# Side-chain chemistry at a nanobody interface with ribosomal protein uL22

A largely helical surface that mixes aliphatic and charged side chains poses a chemical problem: a binder must cover nonpolar atoms without stripping water from charges that it cannot pair. The site examined here, on the bacterial large ribosomal subunit protein uL22, was of this kind, and the binder was a nanobody. All structures and binding outcomes described below were computed, and none was measured.

Target sequence: MSEKVRALHKNSNISPQKAGLMADAIRGLNVDRAIAVLALSPTKSARLYEKVLKSAIANAEQNHGLDVDALFVSEAKADAGMTLKRFRPKGMGRMRKRFHRHSHLTVSVSERG

Starting nanobody: QVQLQESGGGLVQPGGSLRLSCAASGFLLFFRAMNWVRQAPGEGREWVSSITAIDGTTYYADSVKGRFTIARDNVKNTLYLLMDSLKSDDTAVYYCARSTGRSGFNIELYKSWGQGTQVTVSS

This is the structural model for those sequences.
């Protein structure tokens, strides 16, 4: 079985739905391709996943001695983290609930074959 | 397609300077150990300099230490070798090659060699 090297970023300030779309876009890609996809995307989720993916690649190379040329994104997911309730004034004296959802971002890399 | 292409070689007088470039395509330099190796006429390949993946720690052969500087530009995805105080002994074809942290300075394990660029230090 291929060794899996994981990076986790808990309670990132991004909704799981938005993060999940980015996770889907990079899952299964060679790490060089995945970084390119993330770099070209102007979204907040791309910046967050880029940081997590770079951590996974660094760990794989430095601590596990894996061949970066063979690495692919073997796992990419976003799980629901904490949710902060916010209340914002709306005109005419009304208060409206706002939810600030957070995500646990996971990226794992593995050697192919 | 993974490719490395060296350039910047030429004829220079002793004491002169050159900057070699190694343009990479098909992979990101930042995530690989990158190396310069040279081969003088009739000689085996000699390791010159390396830069580690990510943290960018640099290493130099004793013969070039203090005169050569390895650098990378992650935006241009290009490796450089800045050569100062050149000597006739530096005359060689210079190659760049990628490697992993497990390769160390063992050039037998290096990958994706460029075509080389000739450096000639005239006497």
């Amino acid at each position: 079985m291929s060794e899996k090297v994981r990076a986790l970023h808990k309670n990132s300030n991004i909704s799981p739905q938005k993060a999940g779309l980015m996770a889907d876009a990079i899952r299964g890609l060679n790490v060089d391709r995945a970084i390119a996809v993330l770099a070209l995307s102007p979204t907040k989720s791309a910046r967050l996943y880029e940081k997590v993916l770079k951590s996974a690649i660094a760990n794989a190379e430095q601590n596990h001695g894996l061949d970066v040329d063979a690495l692919f994104v073997s796992e990419a997911k976003a799980d629901a983290g904490m949710t902060l309730k916010r209340f914002r004034p709306k005109g005419m004296g009304r208060m409206r609930k706002r939810f600030h959802r957070h995500s646990h971002l996971t990226v794992s890399v593995s050697e192919r074959g | 397609q993974v490719q490395l292409q060296e350039s910047g070689g030429g004829l220079v007088q002793p004491g002169g300077s050159l900057r070699l470039s190694c343009a990479a395509s098909g992979f990101l330099l930042f995530f690989r150990a990158m190396n310069w190796v040279r081969q003088a006429p009739g000689e085996g390949r000699e390791w010159v300099s390396s830069i580690t993946a990510i943290d960018g720690t640099t290493y130099y052969a004793d013969s070039v230490k203090g005169r050569f500087t390895i650098a990378r530009d992650n935006v241009k995805n290009t490796l450089y070798l800045l050569m100062d105080s050149l000597k006739s002994d530096d005359t060689a074809v210079y190659y760049c090659a990628r490697s992993t942290g497990r390769s160390g300075f063992n050039i037998e394990l290096y990958k994706s060699w460029g075509q080389g660029t000739q450096v000639t230090v005239s006497s």

Residues were numbered sequentially along each chain, not by an antibody scheme. Each design was made from the template, meaning the best design so far, and compared with it.

## F31->D

The predicted verdict on F31->D was an impaired binder. In CDR1, F31 had rested against target K54 and I57, whereas the aspartate variant could not be placed reliably. A short, charged side chain was probably a poor substitute for that nonpolar contact, and the starting template was kept.

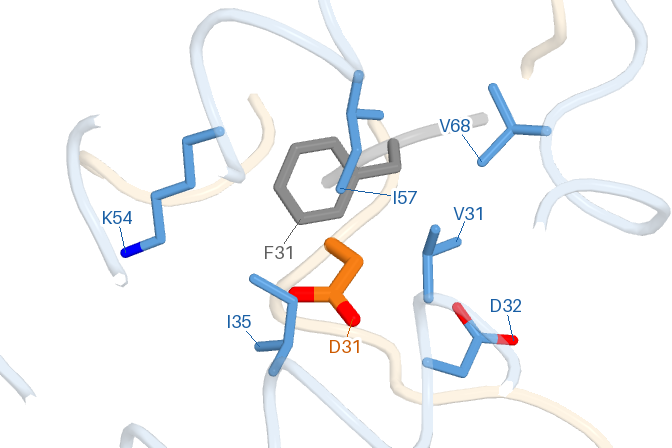
F31->D near target I35, K54 and I57, with the old side chain gray, the new one orange and target residues blue. Each close-up shows one of several predicted models, with close polar atoms joined by dashes; only those that persist from model to model count as bonds in the text.

## F30->E + F31->L

Judged against the template, F30->E + F31->L conferred greatly improved predicted binding. F30 had lacked a steady partner, but E30 formed a salt bridge with target K54. L31 retained the contact with target I57 and exchanged K54 for V31, D32 and I35. Elsewhere, binder L28 and I54 gained packing against target D32 and K54 respectively, while binder A53 left target E61. Charge pairing and aliphatic fit may both have helped, although their shares could not be separated. This design became the template.

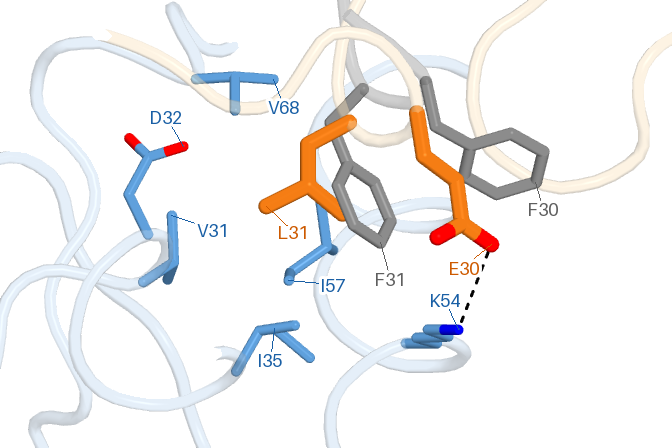
F30->E + F31->L beside target V31, D32, I35, K54 and I57.

## R98->H

The modelled interface after R98->H was plausibly as stable as before. This CDR3 position traded a salt bridge with target D69 for a hydrogen bond to the same residue, suggesting that either polar interaction sufficed. The template retained R98.

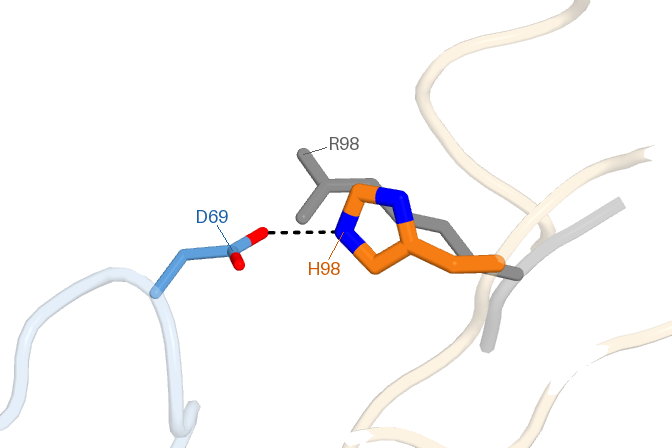
R98->H beside target D69.

## G101->L

With G101->L, predicted binding improved over the template. Leucine preserved the CDR3 backbone hydrogen bond to target E61 and added packing against E61 and Q62, whose methylene groups offer nonpolar surface. This apparently outweighed the contacts lost between binder L31 and target I35 and between binder R32 and target V68. The change was carried forward.

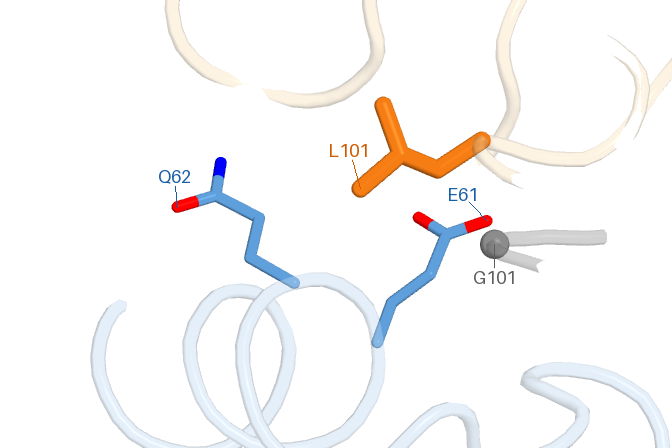
G101->L beside target E61 and Q62.

## L28->H + R32->N

The computed verdict on L28->H + R32->N was strongly detrimental. In CDR1, H28 still lay against target D32 and I35 and hydrogen-bonded to the D32 backbone. Binder R32, however, had formed salt bridges with target D32 and D69, and asparagine only grazed D69. Binder L31 also lost target V31. The missing charge pairs were a likely cause, though neither change was isolated, and neither was kept.

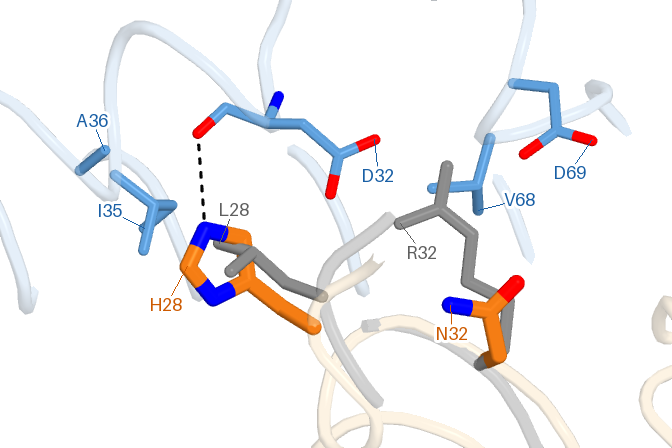
L28->H + R32->N near target D32, I35, V68 and D69.

## L28->Y

Set against L28->Y, the template was predicted to remain the better binder and was retained. Tyrosine kept the backbone hydrogen bond to target D32, but its packing shifted from D32 and I35 to I35 and A36. The larger ring may have fitted this helical surface less closely than leucine.

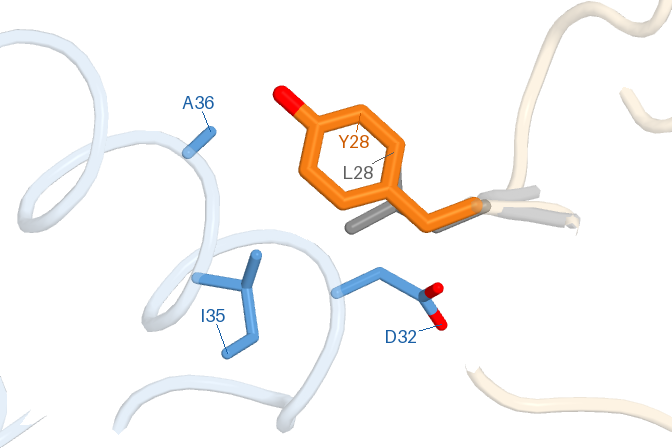
L28->Y beside target D32, I35 and A36.

## L31->Y

The L31->Y design was predicted to be a severely impaired binder and was set aside. Leucine had contacted target V31, D32 and I57, whereas tyrosine lay against I35, K54 and I57, much like the original phenylalanine. Binder L28 lost its backbone hydrogen bond to target D32, although binder R32 regained target V68. An aromatic ring seemed unable to occupy the space that suited leucine.

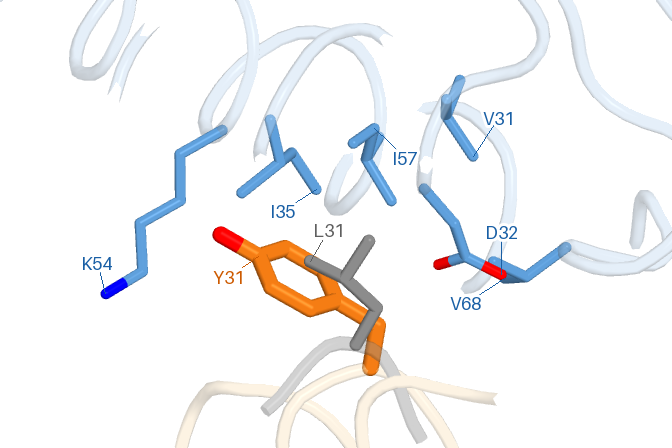
L31->Y among target V31, D32, I35, K54 and I57.

## E30->W

Relative to the template, E30->W conferred greatly diminished predicted binding. Tryptophan leaned on target I35 and K54 but could not form the salt bridge with K54. Binder L31 also lost target V31, and binder I54 lost target K54. Nonpolar bulk apparently could not replace the charge pair, so E30 stayed.

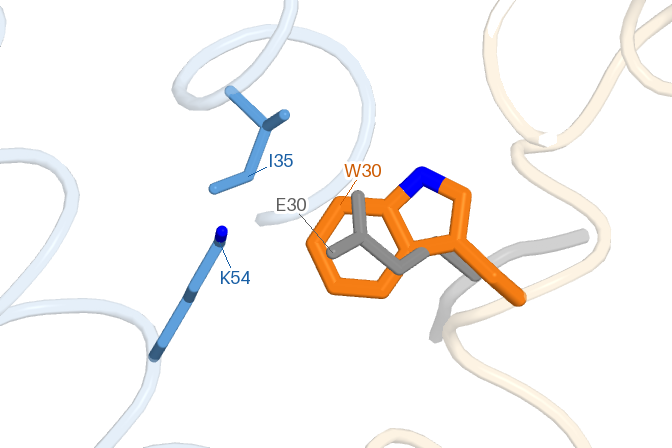
E30->W beside target I35 and K54.

## L28->D

After L28->D, the modelled interface was plausibly less stable. The backbone hydrogen bond to target D32 survived, but packing against D32 and I35 disappeared, and binder L31 also lost target D32. Aspartate offered little nonpolar surface and placed one acid near another, either of which could have been costly. The template kept L28.

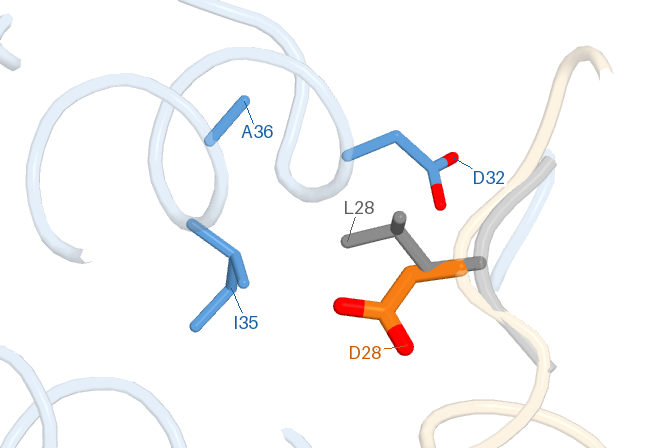
L28->D near target D32, I35 and A36.

## L101->Y

Predicted binding improved over the template with L101->Y. Tyrosine made the same backbone hydrogen bond to target E61 and lay against the same residues, E61 and Q62. The contacts alone therefore did not explain the gain, although a broad ring might cover those side chains more fully. This design became the template.

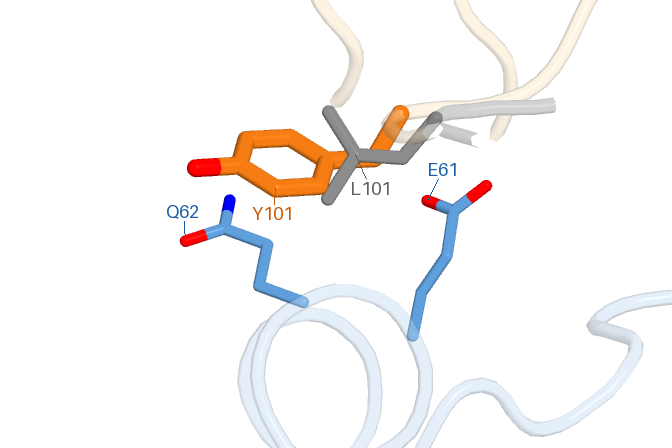
L101->Y beside target E61 and Q62.

## Y101->P

Y101->P was assessed as strongly detrimental to predicted binding. Proline, which has no amide hydrogen, lost the backbone hydrogen bond to target E61 and the contact with Q62, leaving only packing against E61. These losses probably outweighed a salt bridge gained between binder K111 and target D67. Y101 was retained.

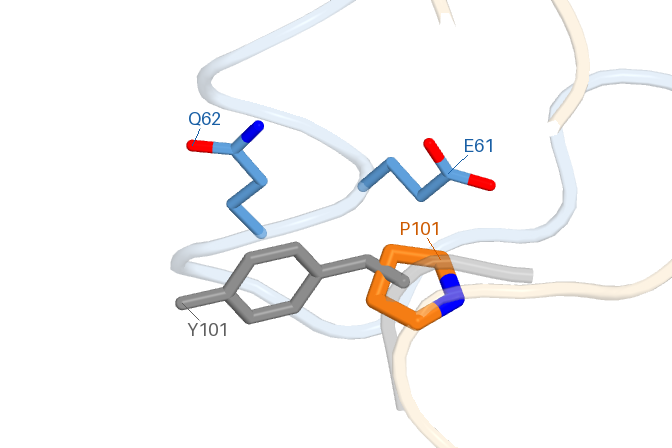
Y101->P near target E61 and Q62.

## L28->I

With L28->I in place, the design was expected to match the template. Isoleucine reproduced the backbone hydrogen bond to target D32 and the packing against D32 and I35, suggesting that either branched aliphatic residue served. Binder K111 gained a salt bridge with target D67, while binder L31 lost target D32. The template was unchanged.

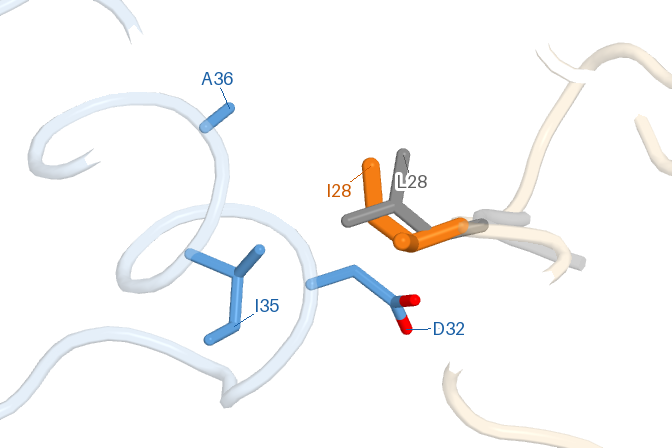
L28->I beside target D32, I35 and A36.

## E30->I + R32->Y

For E30->I + R32->Y, the prediction was a severely impaired binder. I30 scarcely reached target K54, and Y32 replaced the salt bridges to target D32 and D69 with packing against V68 and D69 and a hydrogen bond to D69. Binder L28 lost its hydrogen bond to target D32, and binder L31 and I54 lost target V31 and I57 respectively. Removing both charges may have loosened CDR1 as a whole. Neither change was kept.

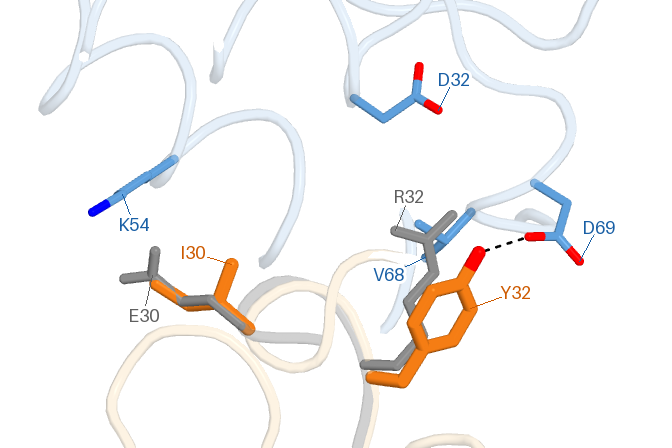
E30->I + R32->Y near target D32, K54, V68 and D69.

## D55->E

Judged against the template, D55->E conferred no appreciable change in predicted binding. In CDR2, D55 had made no persistent contact, while the longer glutamate hydrogen-bonded to target Q62. That bond may have done little more than replace bonds to water, and D55 was retained.

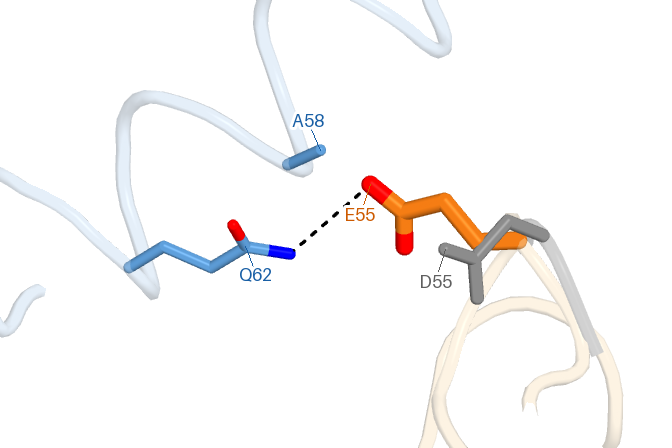
D55->E near target A58 and Q62.

## E30->R

The modelled interface after E30->R was plausibly less stable. Arginine found a salt bridge with target E50, but brought a positive charge close to K54, the former partner of glutamate. Binder R102 gained a hydrogen bond to the backbone of target Q62, and binder K111 a salt bridge with target D67. These gains apparently did not offset the switch from attraction to repulsion, and E30 stayed.

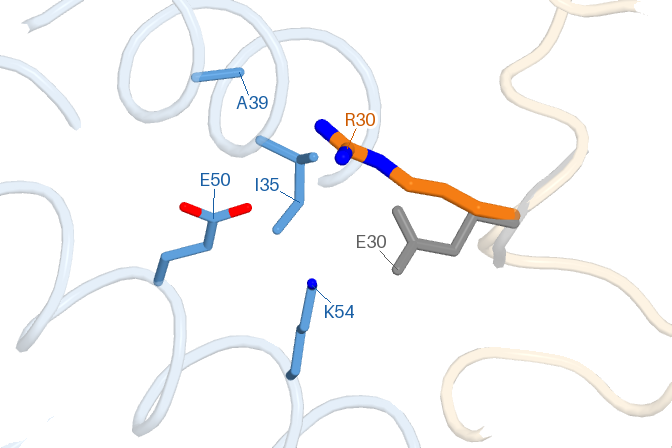
E30->R among target I35, A39, E50 and K54.

## R32->G + R102->I

Predicted binding deteriorated sharply with R32->G + R102->I, and no reliable bound arrangement emerged. Binder R32 had paired with target D32 and D69, whereas R102 in CDR3 had only skimmed the target from E61 to G65. Loss of R32 was thus the likelier cause, though the paired changes could not establish this. The template stood.

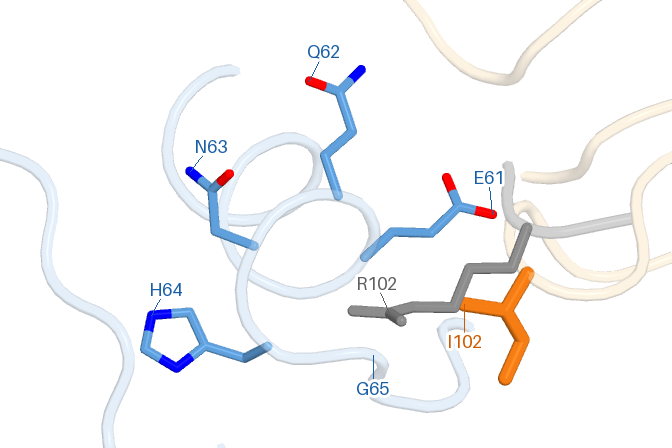
R102->I near target E61, Q62, N63, H64 and G65.

## I54->L + R102->H

The computed verdict on I54->L + R102->H was inconsequential. In CDR2, L54 kept contact with target K54 and A58 but lost I57. H102 replaced the glancing contacts of arginine with a hydrogen bond to the backbone of target E61, and binder K111 paired with target D67. Small gains and losses may have cancelled, and neither change was adopted.

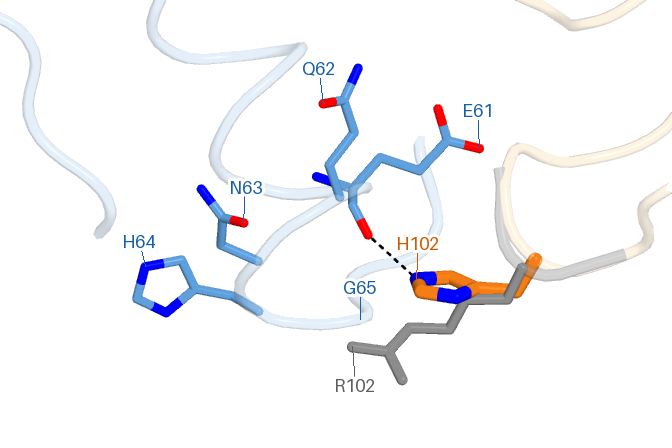
R102->H near target E61, Q62, N63, H64 and G65.

## F30->E + F31->L + G101->Y

The best design overall carried F30->E + F31->L + G101->Y. It was predicted to bind far better than the starting nanobody, and its interface was modelled with confidence.

Final sequence: QVQLQESGGGLVQPGGSLRLSCAASGFLLELRAMNWVRQAPGEGREWVSSITAIDGTTYYADSVKGRFTIARDNVKNTLYLLMDSLKSDDTAVYYCARSTYRSGFNIELYKSWGQGTQVTVSS

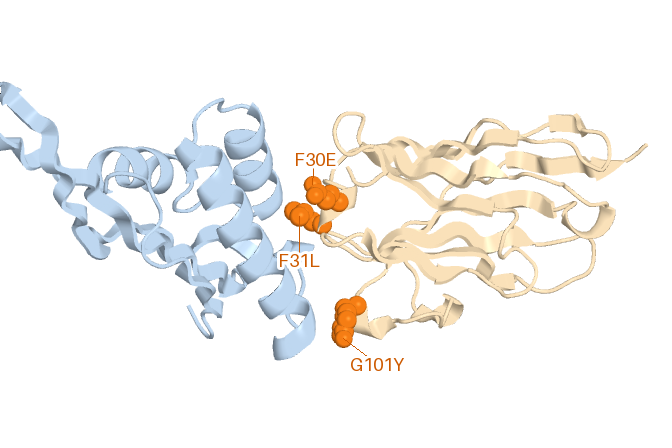
The final complex, with the target pale blue, the binder pale orange and the side chains from F30->E + F31->L + G101->Y as orange spheres.

In CDR1, the predictions favored aliphatic and charged side chains that complemented the target. Leucine or isoleucine at binder position 28 and leucine at 31 together covered target V31, D32, I35 and I57. Beside them, glutamate at 30 paired with target K54, and arginine at 32 with target D32 and D69, although that arginine was only ever replaced alongside another change. In CDR3, position 101 did best with a large side chain, tyrosine ahead of leucine, on a backbone able to hydrogen-bond to target E61.

An aliphatic residue at binder position 54 and a polar partner for target D69 at position 98 completed the interface, while positions 55 and 102 showed some latitude. The predictions disfavored tyrosine or aspartate at 28 and 31, aromatic bulk or positive charge at 30, designs lacking arginine at 32, and proline at 101.